How does a binder grip a surface where greasy side chains sit among exposed backbone groups and scattered charges? It has to cover the nonpolar parts while offering partners to the polar ones that it shields from water. That is the problem at this site on a 3-hydroxymyristoyl/3-hydroxydecanoyl-(acyl carrier protein) dehydratase from Ottowia, and the binder is a 114-residue nanobody. All structures and binding effects here come from computation, with nothing measured in a lab.

Target sequence, possibly a single domain: MIKPDHAQWPLLESWRVPDGHPVLAGHFPEYPVIPGALLLDWIACLAESFVGKAPIHIRATRFHAPARADMLLRAHGRVQDGVFQFAVVADGETLLCTGSLSTAARGAAP

Starting nanobody: QVQLVESGGGLVQAGGSLRLSCAASGSISKFISVGWYRQAPGKQRELVAAITKLDNTNYADSVKGRFTLSRDNAKNTVYLQMNSLKPEDTAVYYCNVNYYEDYWGQGTQVTVSS

Structure prediction before any mutation:
Amino acid sequence: MIKPDHAQWPLLESWRVPDGHPVLAGHFPEYPVIPGALLLDWIACLAESFVGKAPIHIRATRFHAPARADMLLRAHGRVQDGVFQFAVVADGETLLCTGSLSTAARGAAP
Amino acid sequence: QVQLVESGGGLVQAGGSLRLSCAASGSISKFISVGWYRQAPGKQRELVAAITKLDNTNYADSVKGRFTLSRDNAKNTVYLQMNSLKPEDTAVYYCNVNYYEDYWGQGTQVTVSS
Repeated sequence: MIKPDHAQWPLLESWRVPDGHPVLAGHFPEYPVIPGALLLDWIACLAESFVGKAPIHIRATRFHAPARADMLLRAHGRVQDGVFQFAVVADGETLLCTGSLSTAARGAAP
Repeated sequence: QVQLVESGGGLVQAGGSLRLSCAASGSISKFISVGWYRQAPGKQRELVAAITKLDNTNYADSVKGRFTLSRDNAKNTVYLQMNSLKPEDTAVYYCNVNYYEDYWGQGTQVTVSS
């Protein structure tokens, strides 16, 4: 069986959003769901830490499944041609989101 | 560009050990990730072990507990200690770094005989 490309990318960081995190207020209290924007903010900060500059453009993002509080989230990724590619998986290898970020303005050389 | 030189491959009996080395031409502490991939004939290249700039390490499930990735930033060298080797570990092992893009070594053959 051929593994997905992101399974061959290094693990960049793991994160567990606690039940009490302020972002979860007002979401299903019994079954807290992590907003996609929080995941993208985490990934953008991660990209800045690894690449050394803040991302300018989210090129593509696909949400495959909801992330919930207390899941161990794992971000895998790499850079190819100046584009930061990422995948977020949860406990048991469930794919949550995939996408890419750019650190340069459209049409500008790096 | 980044130049990578692997060494330490060879022929070993099952249950034996090898230590692979990869010397890089640049400071390995600045790369997004450094590590090892392997490719057996007729198979897809697979990640064996990688360590990132932020010290996160991951291993393929098939090698966990047997292989240990380490690095020496002063020597710009990455090591893969391979213990309890099995015939299924037979492959060409490639050093990899990720920076602006992926950079690869030439590969070193590891052959595990029964």

Numbering runs sequentially along each chain, without an antibody scheme. The nanobody's CDR1 meets target P10, F50 and V79, and its CDR2 lies along target L11, L12 and F50. CDR3 follows the target from R78 to G82, while framework residues Y37 and L47 hydrogen-bond to target Q8. Every mutation is in the nanobody and is judged against the current lead, initially the starting design.

## Round 1: L54V

L54V is predicted to impair binding. This CDR2 leucine rests against target F50, and valine still reaches the ring, though a distant contact between framework Q44 and target I2 disappears. The shorter, branched side chain may cover the ring less well, but the contacts leave the cause open.

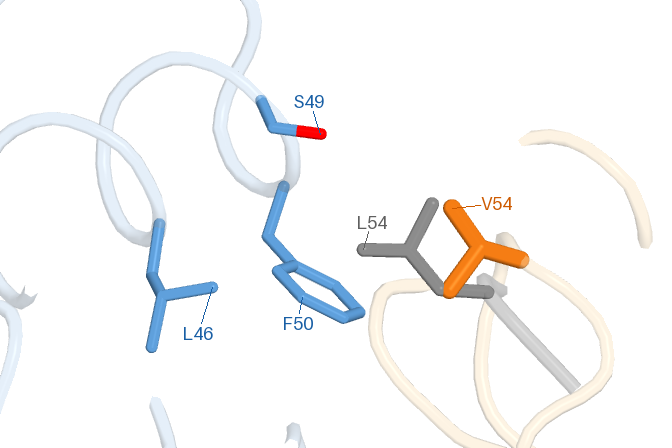
L54V beside target L46, S49 and F50, with the old side chain in gray, the new one in orange and target residues in blue. The close-ups each come from a single predicted structure, whose polar contacts are dashed; a bond that most other predictions lack is treated as absent in the text.

## Round 2: I32V+N56S+N98G+Y99I

With I32V+N56S+N98G+Y99I, computed binding goes down sharply. The model cannot place this variant reliably, so only the old contacts offer clues. In the lead, I32 touches target F50 and V79, N56 and N98 hydrogen-bond to the backbone of target L12 and V79 respectively, and Y99 only grazes V79. Shrinking all these side chains plausibly removes too much support.

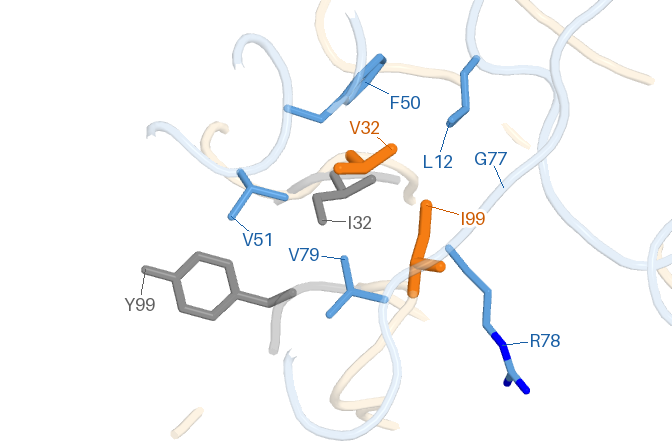
I32V and Y99I, overlaid on the earlier design's pose, near target L12, F50, V51, R78 and V79.

## Round 3: S33N+L54E+N56L+N98L

The calculation strongly disfavors S33N+L54E+N56L+N98L, and no dependable complex emerges. Leucine side chains cannot make the hydrogen bonds of the two asparagines. Glutamate would put a charge beside target F50, and position 33 grows next to target P10. The blame cannot be divided among them.

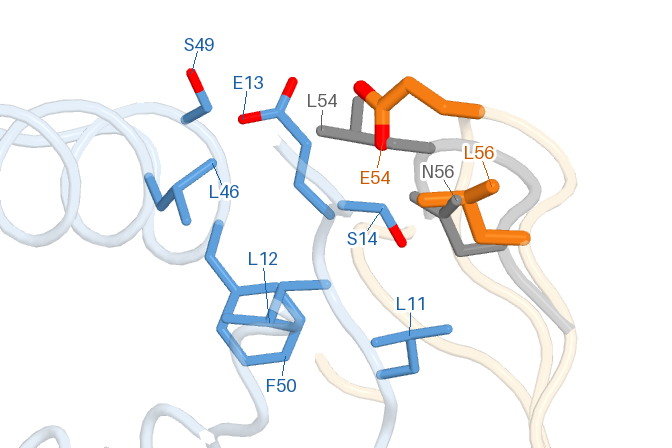
N56L and L54E with target L11, L12, E13, S49 and F50.

## Round 4: N56Y

Predicted binding is weaker with N56Y. In CDR2, tyrosine keeps contact with target L12 and extends to E13, but gives up asparagine's hydrogen bond to the L12 backbone. The large, flat ring apparently fits too poorly to repay that loss.

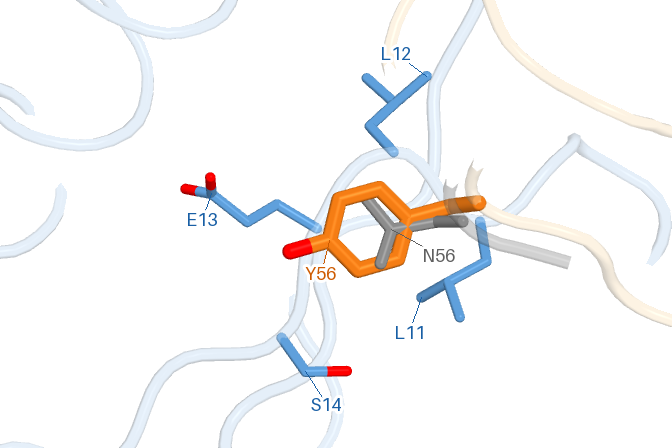
N56Y alongside target L11, L12, E13 and S14.

## Round 5: S33W+T52V+Y100H+E101I

S33W+T52V+Y100H+E101I is expected to reduce affinity greatly, and the binding arrangement becomes uncertain. Tryptophan may crowd target P10, where a small serine sat. The other mutations alter T52, which lies against target L12 and F50, and the CDR3 segment beside target D81 and G82. Removing E101's charge near D81 ought to ease repulsion, but any benefit is hidden.

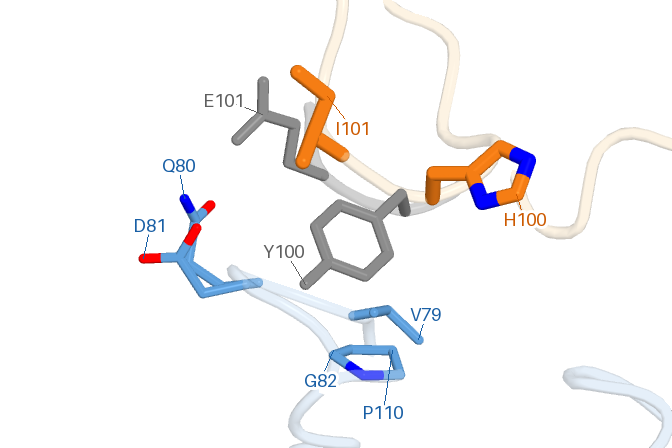
Y100H and E101I, superimposed on the earlier design's pose, beside target V79, Q80, D81 and G82.

## Round 6: S33T+K53Y+N98Q+E101G

Computed binding falls steeply for S33T+K53Y+N98Q+E101G, with no trustworthy structure to inspect. Tyrosine replaces the lysine that hydrogen-bonds to the backbone of target F50, and glutamine's extra carbon could misalign N98's bond to target V79. Glycine may also loosen CDR3. The modest change beside target P10 cannot be judged separately.

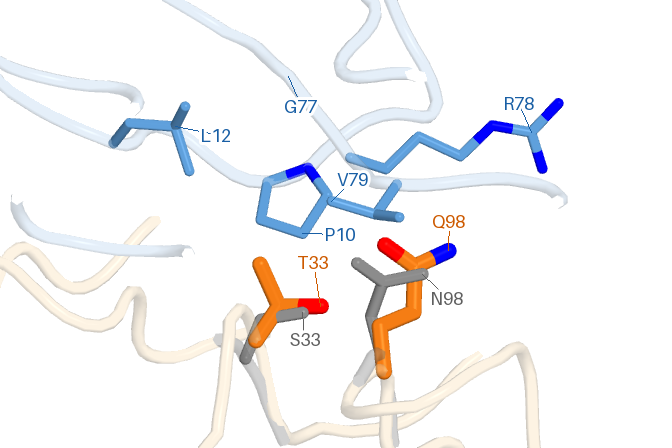
N98Q and S33T, laid over the earlier design's pose, with target P10, L12, R78 and V79.

## Round 7: N58W

N58W is predicted to impair binding severely. The CDR2 asparagine touches target L11 and hydrogen-bonds to its backbone. With tryptophan alone, the model no longer settles on a complex, which suggests that this spot cannot accommodate so large a ring.

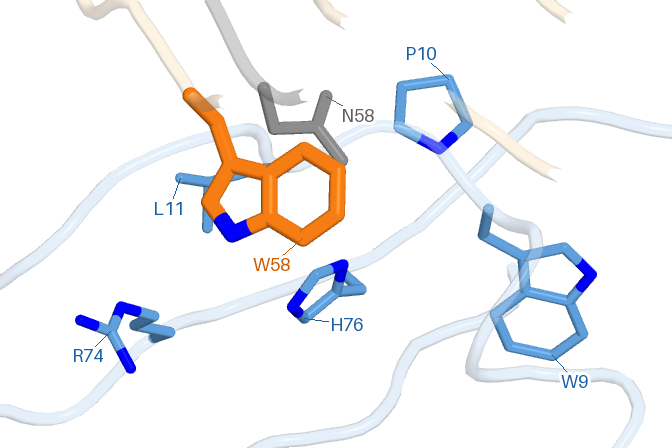
N58W near target W9, P10, L11, R74 and H76.

## Round 8: N56I

N56I leaves predicted binding about the same, so the lead stands. Isoleucine loses the hydrogen bond to target L12 but spreads across L11, L12 and E13. Framework contacts with target I2 and Q8 also thin out. Unlike tyrosine, an aliphatic side chain seems to suit these leucines well enough to offset the missing bond.

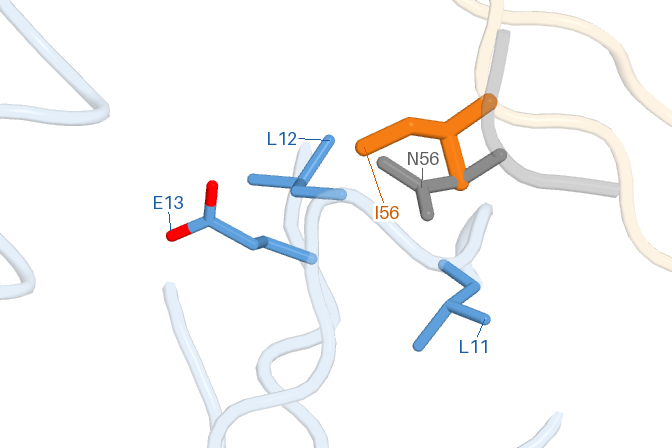
N56I with target L11, L12 and E13.

## Round 9: S33V+L54M+N98T+D102Y

S33V+L54M+N98T+D102Y is heavily disfavored by the calculation, which finds no convincing placement. Tyrosine cannot keep D102's salt bridge with target R78, and threonine may be too short to copy N98's bond to target V79. Weakening these neighboring CDR3 anchors is a plausible cause, although the mutations facing target P10 and F50 could contribute.

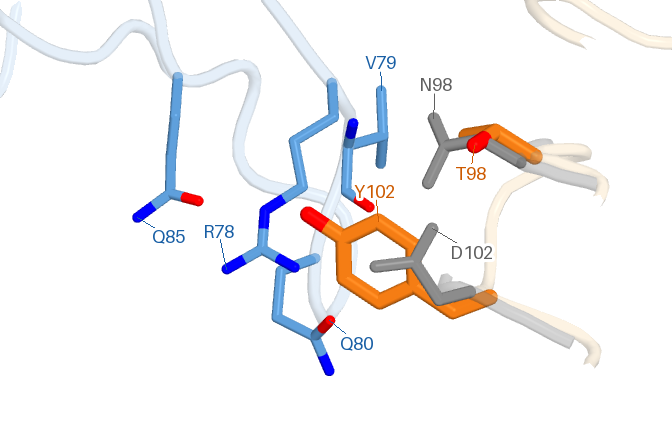
D102Y and N98T, overlaid on the earlier design's pose, near target R78, V79, Q80 and Q85.

## Round 10: T52N+K53R+T57I+Y100N

Predicted binding is much weaker for T52N+K53R+T57I+Y100N, and its position on the target is unresolved. Asparagine at 52 brings a more polar group to target L12 and F50, while the adjacent lysine becomes bulkier. T57 had no consistent target contact, and Y100 bonded to target D81 and G82 through its backbone, so those two mutations are harder to interpret.

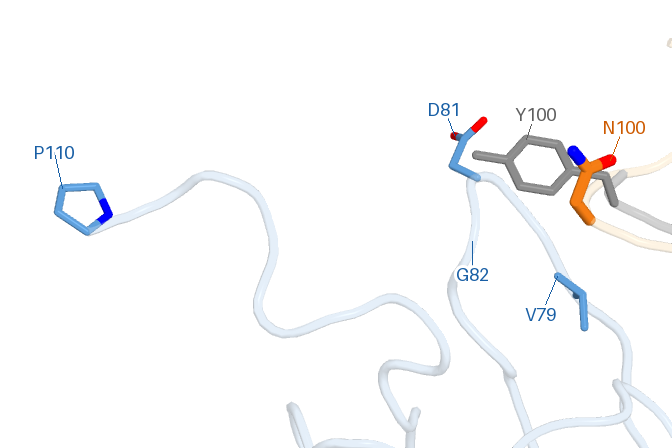
Y100N near target V79, D81, G82 and P110.

## Round 11: Y99F

Computed binding is essentially unchanged by Y99F, and the mutation is not kept. Either CDR3 ring merely brushes target V79, so the tyrosine hydroxyl appears to contribute little.

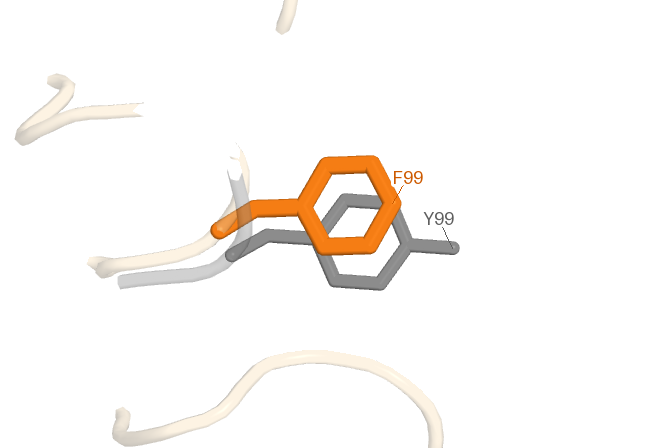
Y99F, with no target residue close enough to be drawn.

## Round 12: K53R

K53R is expected to reduce affinity. Like lysine, arginine lies against target F50 and hydrogen-bonds to its backbone, while framework Q44 loses touch with target I2. The local contacts do not explain the decline, but preserving charge in this CDR2 position evidently is not enough.

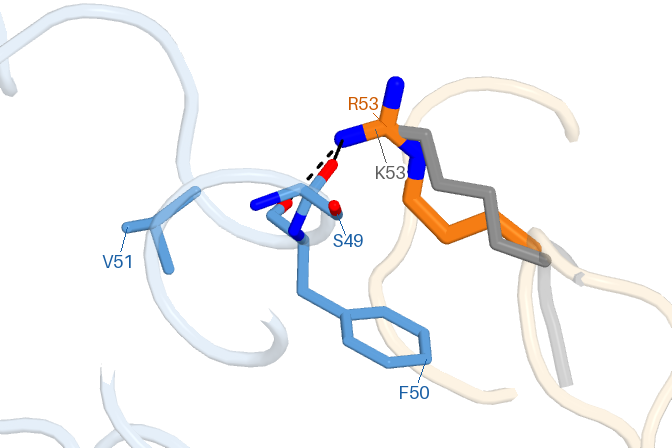
K53R beside target S49, F50 and V51.

## Round 13: S33M+L54V+Y99G+Y100M

For S33M+L54V+Y99G+Y100M, computed binding drops a long way and the complex cannot be modelled with confidence. L54V was already unfavorable alone. Here it comes with a long side chain facing target P10 and the removal of consecutive CDR3 rings, which might help shape the loop along target V79 to G82.

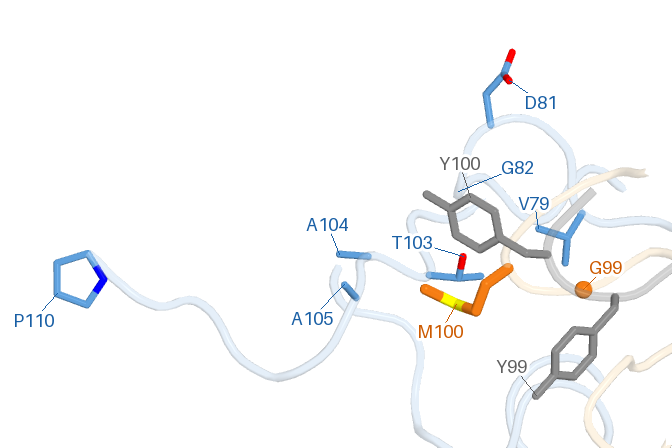
Y100M and Y99G with nearby target residues including V79, D81, G82 and P110.

## Round 14: I32F

I32F is predicted to improve binding and becomes the current lead. In CDR1, phenylalanine retains isoleucine's contacts with target F50 and V79 and adds V51. The ring probably fills this hydrophobic patch more completely.

CDR2 adjusts too. Its T52 trades target L12 for P10, its L54 picks up target L12 and S49, and its K53 keeps the hydrogen bond to target F50 while losing the close side-chain fit.

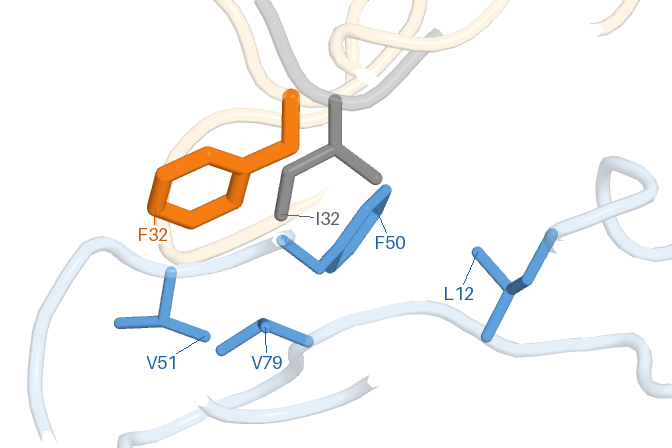
I32F among target L12, F50, V51 and V79.

## Round 15: F32L+Y100F+E101D+D102I

Against the new lead, F32L+Y100F+E101D+D102I is disfavored by the calculation. Leucine at 32 touches target L12, F50, R78 and V79 but loses V51. The new F100 reaches target V51, R106 and P110, with its backbone bonding to G82 in place of D81. Aspartate at 101 still sits near the like charge of target D81.

Isoleucine at 102 touches target R78 and Q80, but without the former salt bridge and hydrogen bond. Nanobody N58 also loses its bond to target L11. These polar losses and the missing ring at 32 could each contribute.

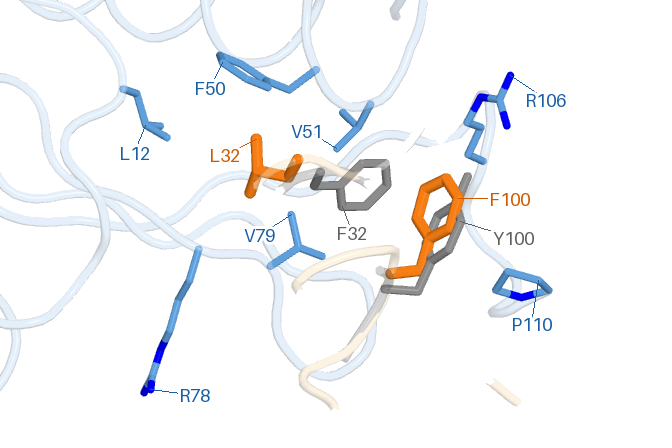
Y100F and F32L with target F50, V51, R78, V79, R106 and P110.

## Round 16: K53F+L54W+N56Y+N98R

K53F+L54W+N56Y+N98R is expected to reduce affinity drastically, and yields no reliable binding geometry. Aromatic rings crowd into CDR2, replacing the side chains that bonded to the backbone of target F50 and L12. Arginine at 98 would bring a positive charge toward target R78. Both crowding and repulsion are possible, and N56Y was already unfavorable alone.

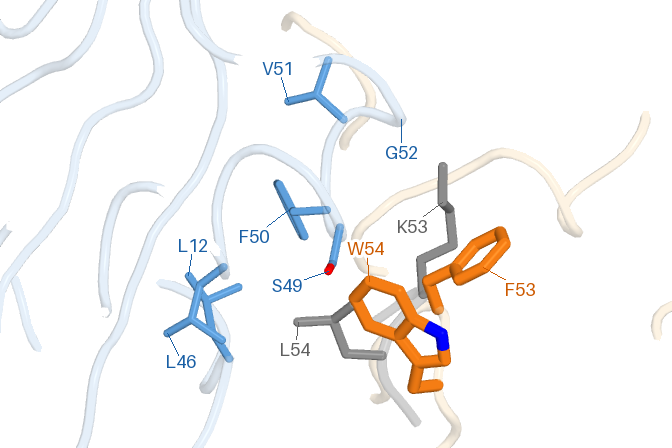
L54W and K53F, superimposed on the earlier design's pose, near target L12, S49, F50 and V51.

## Round 17: S33T+N56L+N58S+Y100F

Predicted binding is stronger with S33T+N56L+N58S+Y100F, which takes over as the current lead. T33 stays against target P10, L56 covers target L11 and L12, and S58 still touches L11, although the backbone hydrogen bonds from both asparagines are gone. F100 meets target V51 and gives up the backbone bond to D81.

Elsewhere, nanobody L47 gains target P10, T52 returns from P10 to target L12, and K53 settles back against target F50. Nanobody L54 lets go of target L12 and S49.

Better nonpolar fit may outweigh the lost bonds, but no single mutation can take credit. S33T, N56L and Y100F each appeared in a disfavored set earlier, so a combination's result need not apply to its members.

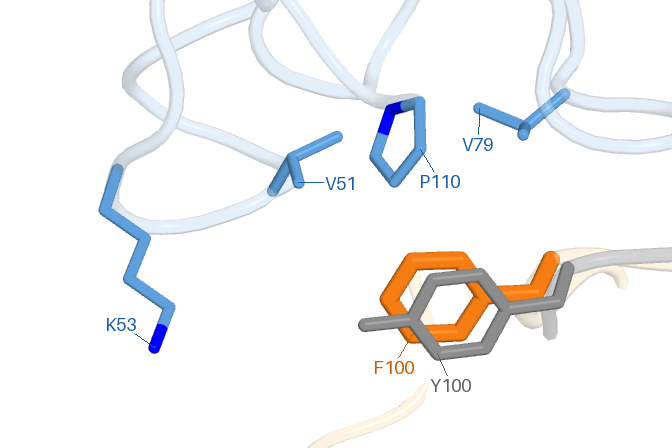
Y100F with target V51, K53, V79 and P110.

## What the target wants

The best design overall carries I32F+S33T+N56L+N58S+Y100F. Its predicted binding is far stronger than that of the start, though the modelled interface is only moderately certain.

Final nanobody: QVQLVESGGGLVQAGGSLRLSCAASGSISKFFTVGWYRQAPGKQRELVAAITKLDLTSYADSVKGRFTLSRDNAKNTVYLQMNSLKPEDTAVYYCNVNYFEDYWGQGTQVTVSS

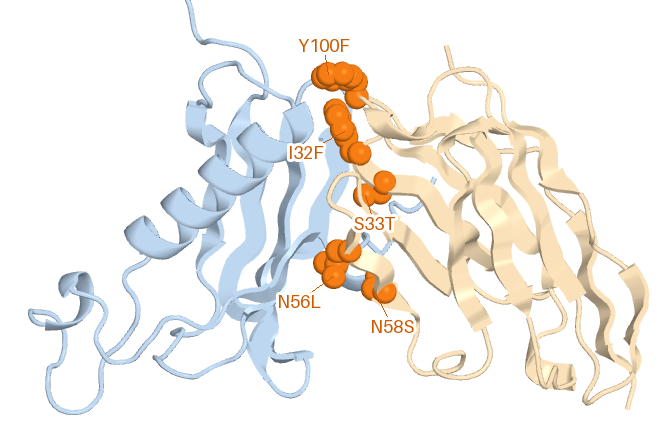
The final complex, with the target in pale blue, the nanobody in pale orange and the side chains that differ from the start as orange spheres.

The predictions favor hydrophobic coverage of target F50, V51 and V79. Phenylalanine at nanobody position 32 has the clearest support, with F100 joining it at V51 and T52 and L54 lying against F50. Along target P10 to L12, they favor compact residues at 33 and 58, here threonine and serine. Position 56 accepts an aliphatic side chain in place of asparagine.

The favored designs also retain polar anchors: Y37 and L47 to target Q8, K53 to the backbone of F50, N98 to the backbone of V79, and D102 to R78. Every variant altering N98 or D102 fared worse, though always alongside other mutations. Like charges remain between nanobody E101 and target D81, and between nanobody D61 and target E93, with no test isolating either pair.

The calculations argue against tryptophan at 58, tyrosine at 56, valine at 54 and arginine at 53. Aromatic bulk is favored where it extends over the target's hydrophobic patch, while smaller side chains appear to suit the stretch beside its L11 and L12.